Biochemist: A phenylalanine sits at the center of this site on our target, the RNA polymerase sigma-70 factor from Bacteroidota. We begin with a 68-residue minibinder.

Target: MDQSFSVCDEDVYNNLYRKHAESLRNHLYFKFGNLKQAEDVVQESFIKLWAKCNSIIYEKAAGFLYTIAKNMFIDSLRQQKVALKFEKNYIETSDIEDPYFHLRTKEFKQKIEAAISALPEKQREAFLLNRIEKLTYKDIANKLQISQTAVENRISKALMKLKEITELQKRNI

Starting binder: SDRIKELARKLANAPPSEHPALLDELAAEMRKRPSGGPTEIERILIAIARVDGSILAIQMLREVVEQQ

Structure prediction before any mutation:
């Protein structure tokens, strides 16, 4: 009764997605620093789970997802194939039809993403655990097995880098 | 501007389903400023937050607002 869940059942599969997709994406993003790639890898991981649903028992689905997603992410880094993607809907605003605002918005979003990707892994991880997963400095210190002072230092350095980006953008406006 | 800072903090801690309403409220409150509205960097960050649901854009918006 407790173990009657089939990963091939659409409701079970959708529940696994709702339960694990965001945490898996955050894990990849925090560790490797590329949000778009993390999102793509999560989607591919769930596609692979569905394709193999007959051979994966429910209790092992999360482990399968993390293992396959990590391996795919690492493989994509080795190949360094950057697909240029042009998405029309990510810059749309409803305020004013202003073509250079649209361009500045796209460029600034890219600057934010580049800045996060360029952070040392430890700084990025601590910062995003605090800001996205809402962990306190104490929780982060316990999770990462470091002092609270080290957590504070990592987050402060990450914030300093992000402030540099906003200050530069203010001058270009 | 205490209201604007309060809204920015609330937005930063809110689940994604609440973001559109909080962004609208934040923008409306900014339009009450003597300057007439959000600054350019605030407009950019709000636009990114609306399109992507970008948590980073929301966190940066909070930081920009808090500096004022």
């Amino acid at each position: 009764m407790d173990q009657s869940f089939s990963v091939c059942d659409e409701d079970v599969y959708n529940n696994l997605y709702r339960k694990h997709a965001e945490s898996l994406r955050n894990h990849l993003y925090f560790k490797f620093g590329n949000l778009k790639q993390a999102e793509d890898v999560v989607q591919e991981s769930f596609i692979k789970l569905w394709a193999k649903c007959n051979s994966i028992i429910y209790e092992k689905a999360a482990g399968f997802l993390y293992t396959i997603a990590k391996n795919m992410f690492i493989d994509s880094l080795r190949q360094q194939k950057v697909a240029l993607k042009f998405e029309k809907n990510y810059i749309e605003t409803s305020d004013i039809e202003d073509p250079y605002f649209h361009l500045r918005t796209k460029e600034f979003k890219q600057k934010i993403e580049a800045a996060i990707s360029a952070l040392p892994e430890k700084q990025r991880e601590a910062f995003l655990l605090n800001r996205i997963e809402k962990l306190t400095y104490k929780d982060i210190a316990n999770k990462l097995q470091i002092s609270q002072t080290a957590v504070e230092n990592r987050i402060s350095k990450a914030l300093m880098k992000l402030k540099e980006i906003t200050e530069l953008q203010k001058r270009n406006i | 501007s205490d209201r604007i800072k309060e809204l920015a903090r609330k937005l930063a801690n809110a689940p994604p389903s609440e973001h559109p309403a909080l962004l609208d409220e934040l923008a409306a409150e900014m339009r009450k400023r003597p300057s007439g509205g959000p600054t350019e960097i605030e407009r950019i960050l709000i636009a990114i937050a609306r399109v992507d649901g970008s948590i980073l854009a929301i966190q940066m918006l909070r930081e920009v607002v808090e500096q004022q």

How do they meet?

Structural biologist: The binder's third helix lies along the target's Phe101, Thr105 and that central Phe108, while its fourth reaches Ile112, Arg131 and Leu162. Every structure and effect here is computed, not measured. Swaps are always in the binder, and residues numbered above 68 always belong to the target.

Biochemist: What does E40L/I55F do?

Structural biologist: It is predicted to be very harmful. Glu40 forms a salt bridge with the target's Arg104, which leucine cannot make, and Ile55 rests against Ile132, where a ring may fit poorly. No reliable pose emerges, so either could be responsible.

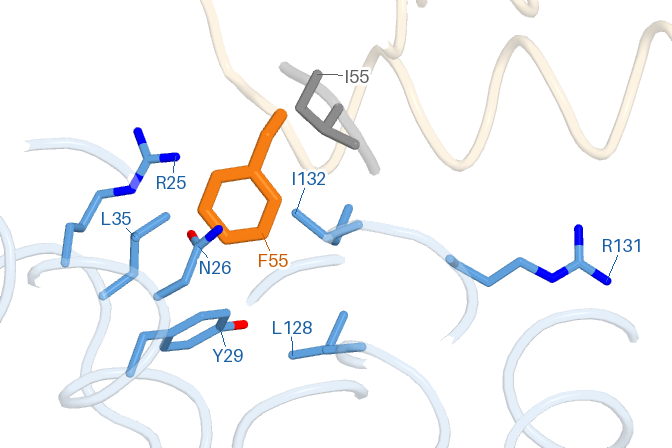
I55F near the target's Arg131 and Ile132, with the old side chain gray, the new one orange and target residues blue. Each close-up shows one of several predicted models, with close polar atoms joined by dashes; the text follows the consensus of the predictions, so the two can differ.

Biochemist: And I44H/L45A/L56W/M60R?

Structural biologist: Also very harmful, by prediction. The original residues cover the target's hydrophobic Phe108, Ile112 and Ile116. The complex becomes uncertain, plausibly because these swaps bring polarity, a gap, bulk and charge to that surface.

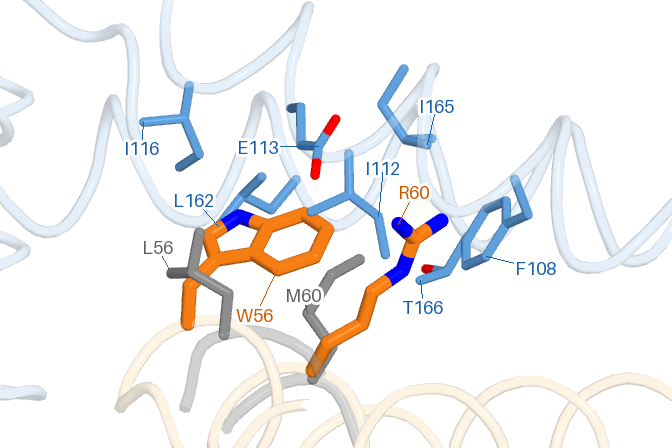
L56W and M60R, laid onto the earlier pose, near target Phe108, Ile112 and Ile116.

Biochemist: What about E40S/R43Q/I44S/M60K?

Structural biologist: The predicted harm is large. Ile44 and Met60 both touch the target's Phe108, and serine and lysine are probably poor partners for its ring. Glu40's charge goes too, and no dependable placement remains to separate the causes.

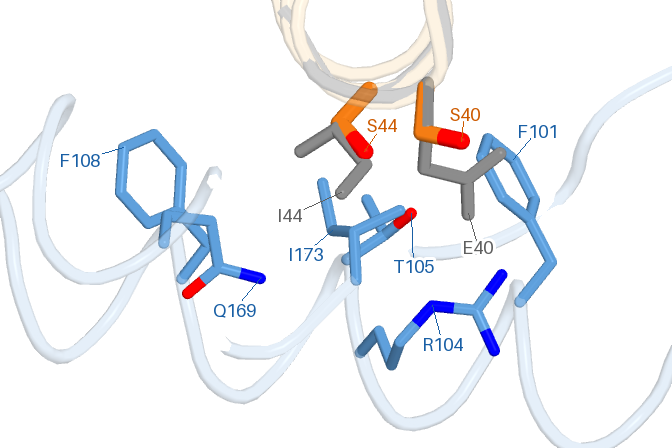
I44S and E40S, laid onto the earlier pose, near target Phe101, Arg104 and Phe108.

Biochemist: Q59N?

Structural biologist: That is predicted to be harmful. The binder's Gln59 lies against the target's Arg131. Shorter but still polar, asparagine may offer it too little surface, though the new pose is too doubtful to tell.

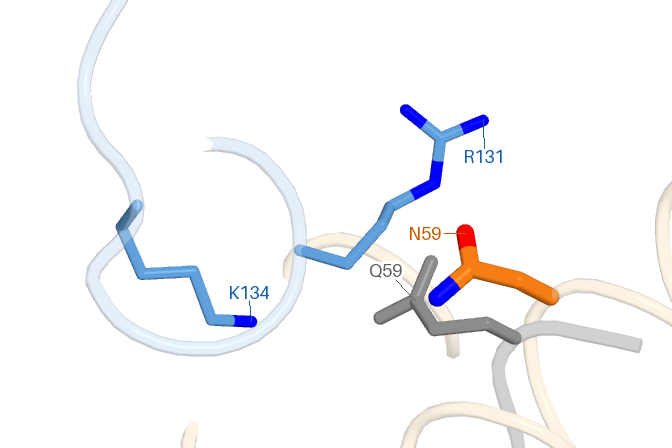
Q59N beside target Arg131 and Lys134.

Biochemist: How does V51K fare?

Structural biologist: It is predicted to be helpful and becomes the running best. At the interface's edge, Val51 grazes the target's Tyr90, whereas Lys51 brushes Glu92. Opposite charges may attract, but such faint contact explains little.

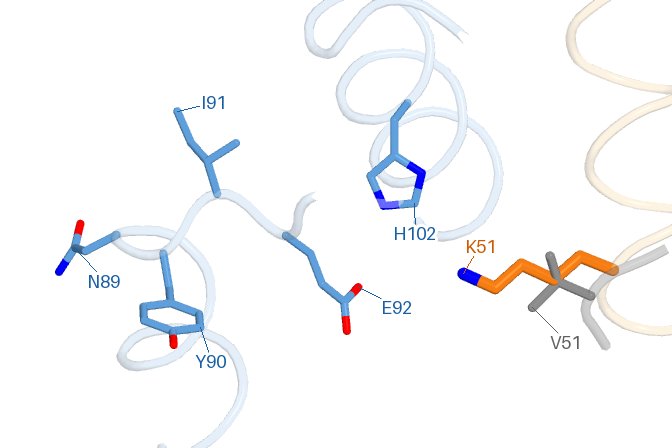
V51K near target Tyr90 and Glu92.

Biochemist: And I44M on top of that?

Structural biologist: Helpful in the prediction, so it joins the running best. Met44 keeps isoleucine's contacts with the target's Phe101, Thr105 and Phe108 and adds Arg104 and Gln169. Its longer, flexible chain seems to fill the space better. The binder's Ile41 also gains Ile173, while Met60 leaves Phe108.

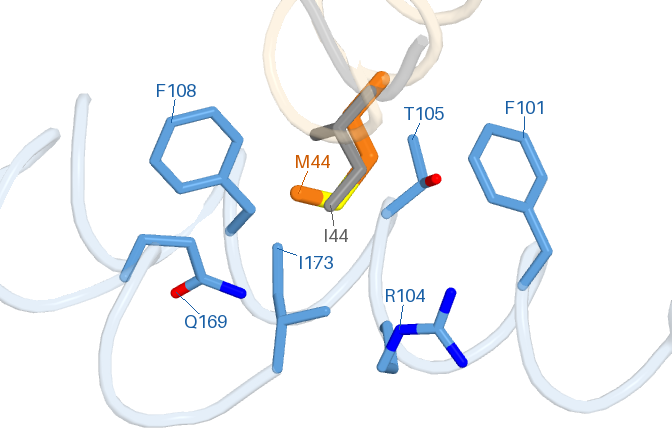
I44M among target Phe101, Arg104, Phe108 and Gln169.

Biochemist: What happens with I41V?

Structural biologist: It is predicted to be harmless, without a gain, so Ile41 stays. Valine loses the target's Ile173 but holds Phe108, Gln169 and Lys170, which apparently suffices.

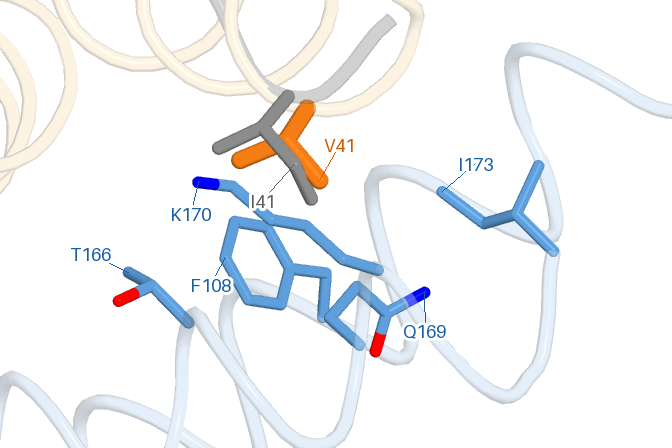
I41V near target Phe108, Lys170 and Ile173.

Biochemist: A12E/L45T/D52E/E63Q?

Structural biologist: This design is predicted to be very harmful. Threonine puts a smaller, polar group where Leu45 meets the target's Phe108, and glutamine cannot keep Glu63's salt bridge to Arg131. Positions 12 and 52, by Lys134 and Lys109, change too. Without a credible pose, I cannot single one out.

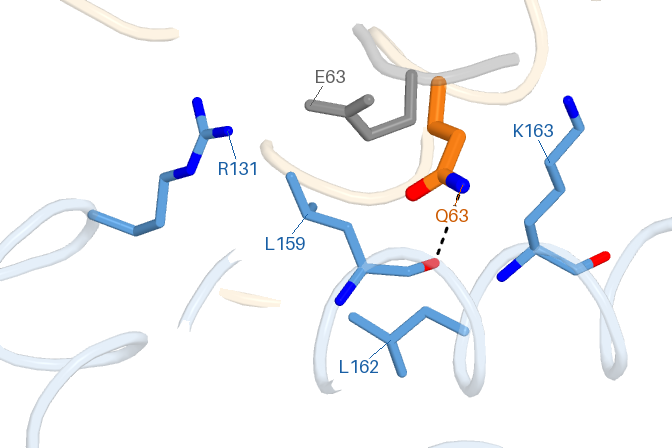
E63Q near target Arg131 and Leu159.

Biochemist: What of E40Q/R43M/M44W/R62L?

Structural biologist: Predictions make it very harmful. Gln40 loses the target's Phe101 and the Arg104 salt bridge. Trp44 keeps methionine's partners and adds Ile173, but may crowd them, and Ile41 loses Lys170. Met43 still touches Phe101, and position 62 has no lasting contact either way.

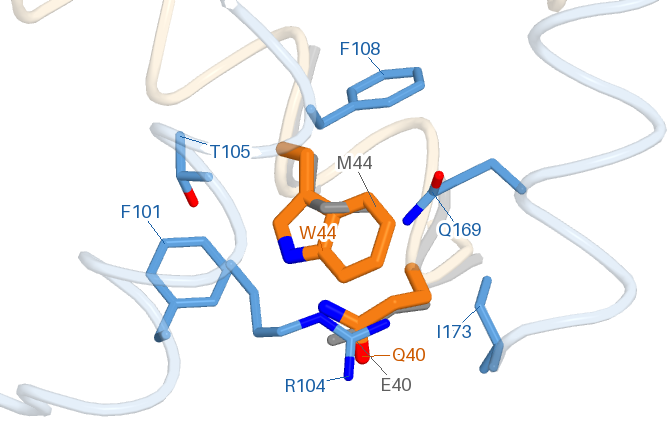
M44W and E40Q near target Phe101, Arg104 and Ile173.

Biochemist: And M60Y/Q67L?

Structural biologist: It is predicted to be very harmful. Tyr60 keeps the target's Ile112 and Leu162, reaches Phe108, and hydrogen-bonds to Leu162's backbone and to Thr166. Leu67, like glutamine, touches Lys163. However, the binder's Val64 leaves Thr166 and Gln59 loses a hydrogen bond to Arg131, so the ring may be displacing the fourth helix.

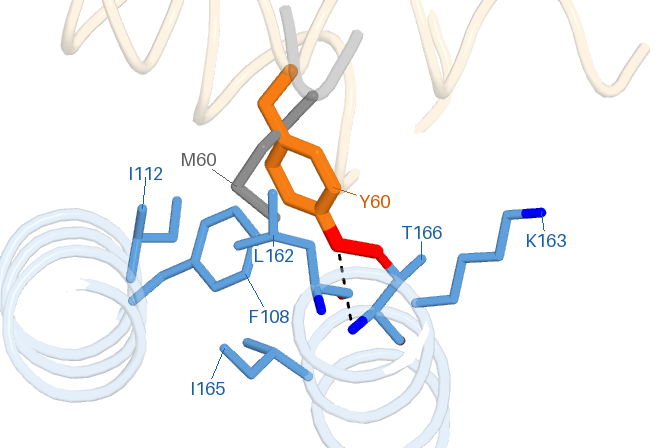
M60Y among target Phe108, Ile112, Leu162 and Thr166.

Biochemist: What does I48V do?

Structural biologist: The swap is predicted to be very harmful. Ile48 spans the target's Thr105 and Lys109, while valine, one carbon smaller, keeps only Lys109. That reach seems important, although the penalty is large for so small a loss.

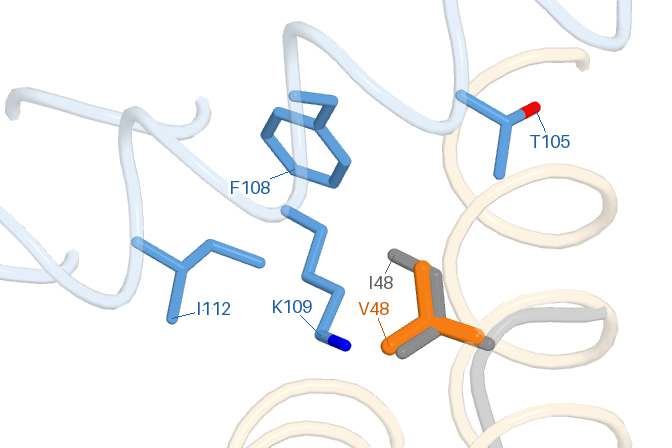
I48V beside target Thr105 and Lys109.

Biochemist: How about D2S/D52S/Q59I/E63I?

Structural biologist: Together they are predicted to be helpful, giving a new running best. Ile59 trades a hydrogen bond to the target's Arg131 for packing against Phe127, Arg131 and Ile132. Ile63 gives up the Arg131 salt bridge, keeps Leu159 and adds Leu162 and Lys163. Ser52 loses the Lys109 salt bridge, and position 2 stays off the interface. Better hydrophobic coverage is the likely gain, though neither isoleucine appears alone.

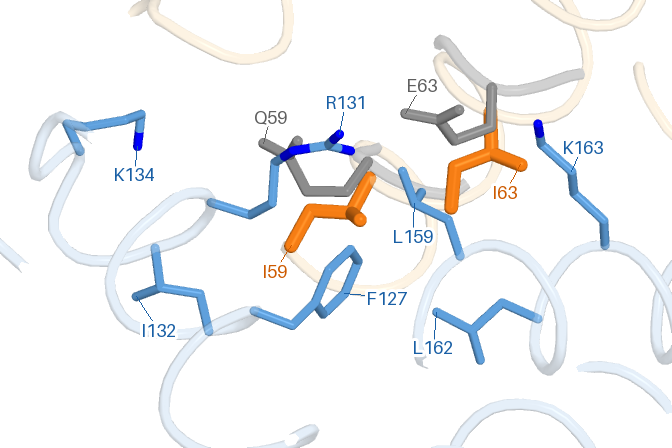
E63I and Q59I near target Phe127, Arg131, Leu159 and Leu162.

Biochemist: E40A/I41V/L45A/L56S?

Structural biologist: Here the prediction is very harmful, with no trustworthy pose. Every swap shrinks a side chain. Since I41V alone is tolerated earlier, I suspect the others, which face the target's Arg104, Phe108 and Ile116, or the accumulated loss.

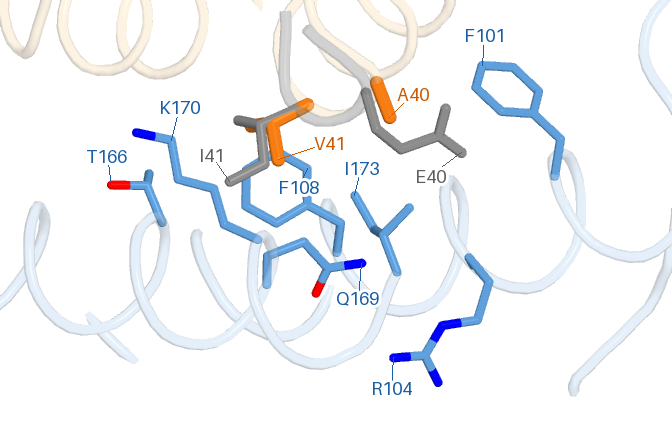
I41V and E40A near target Phe101, Arg104 and Phe108.

Biochemist: And Q67M?

Structural biologist: Harmless, the prediction says, and the running best stands. Met67 adds the target's Glu167 to the existing Lys163 contact, while Ile41 loses Ile173, perhaps an even trade.

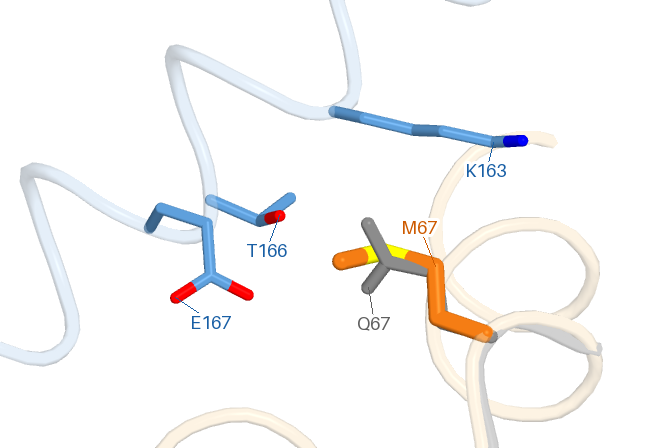
Q67M beside target Lys163 and Glu167.

Biochemist: What about S52D?

Structural biologist: It is predicted to be harmless, and Ser52 stays. Serine hardly reaches the target's Lys109, and aspartate restores the salt bridge without benefit, possibly because water competes for both charges.

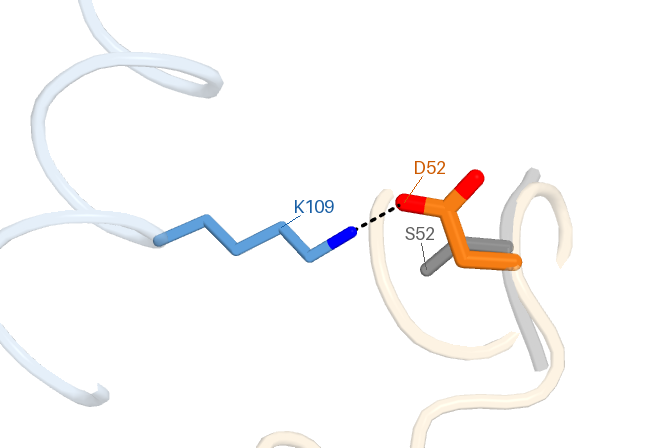
S52D beside target Lys109.

Biochemist: And N13Y/S52D?

Structural biologist: The pair is predicted to be harmless and is not carried forward. The Lys109 bridge returns again, and in the binder's first helix Tyr13 leans on the target's Lys134 as asparagine does, finding no new partner.

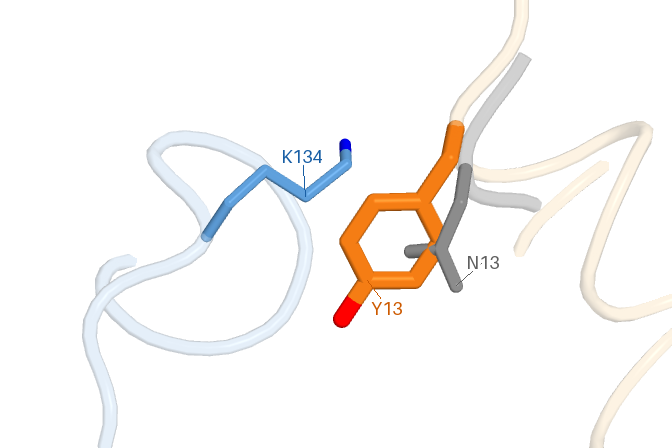
N13Y beside target Lys134.

Biochemist: What does A12E/Q67M do?

Structural biologist: It is predicted to be helpful, and both swaps enter the running best. Ala12 only skims the target's Lys134, but Glu12 forms salt bridges with Arg131 and Lys134, plus a backbone hydrogen bond to Lys134. Met67 again adds Glu167. Because Q67M alone makes no difference, the gain probably comes from Glu12, by itself or with Met67.

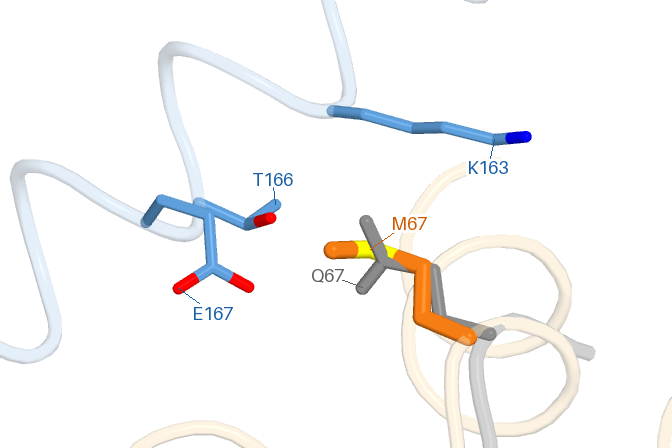
Q67M beside target Lys163 and Glu167.

Biochemist: Which design comes out best overall?

Structural biologist: That last one, carrying D2S/A12E/I44M/V51K/D52S/Q59I/E63I/Q67M. It is predicted to be far better than the start, with a confidently modelled interface in which Lys51 now forms a salt bridge with the target's Glu92.

Final binder: SSRIKELARKLENAPPSEHPALLDELAAEMRKRPSGGPTEIERMLIAIARKSGSILAIIMLRIVVEMQ

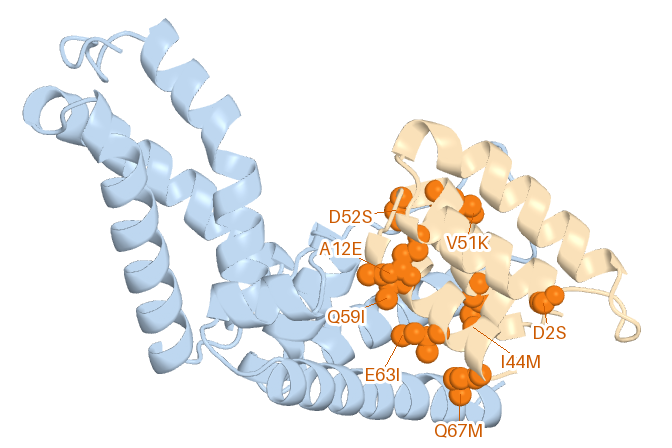
The final complex, with the target pale blue, the binder pale orange and side chains that differ from the start as orange spheres.

Biochemist: So what does this target want from a binder?

Structural biologist: The predictions favor well-fitted aliphatic side chains on two helices. In the binder's third, that means Met44 across Phe101 and Phe108, isoleucine or valine at 41, Leu45 on Phe108, and Ile48 reaching Thr105. In the fourth, it means Leu56 on Ile116, Met60 on Ile112 and Leu162, and isoleucines at 59 and 63 against Phe127 and Leu159.

Around that core they favor Glu12 facing Arg131 and Lys134, and Lys51 near Glu92, while a salt bridge from position 52 is optional. They disfavor valine at 48 and asparagine at 59. Replacing Glu40, shrinking Leu45, or putting rings or polar groups at 44, 56 or 60 also looks unfavorable, though that evidence comes only from combined swaps.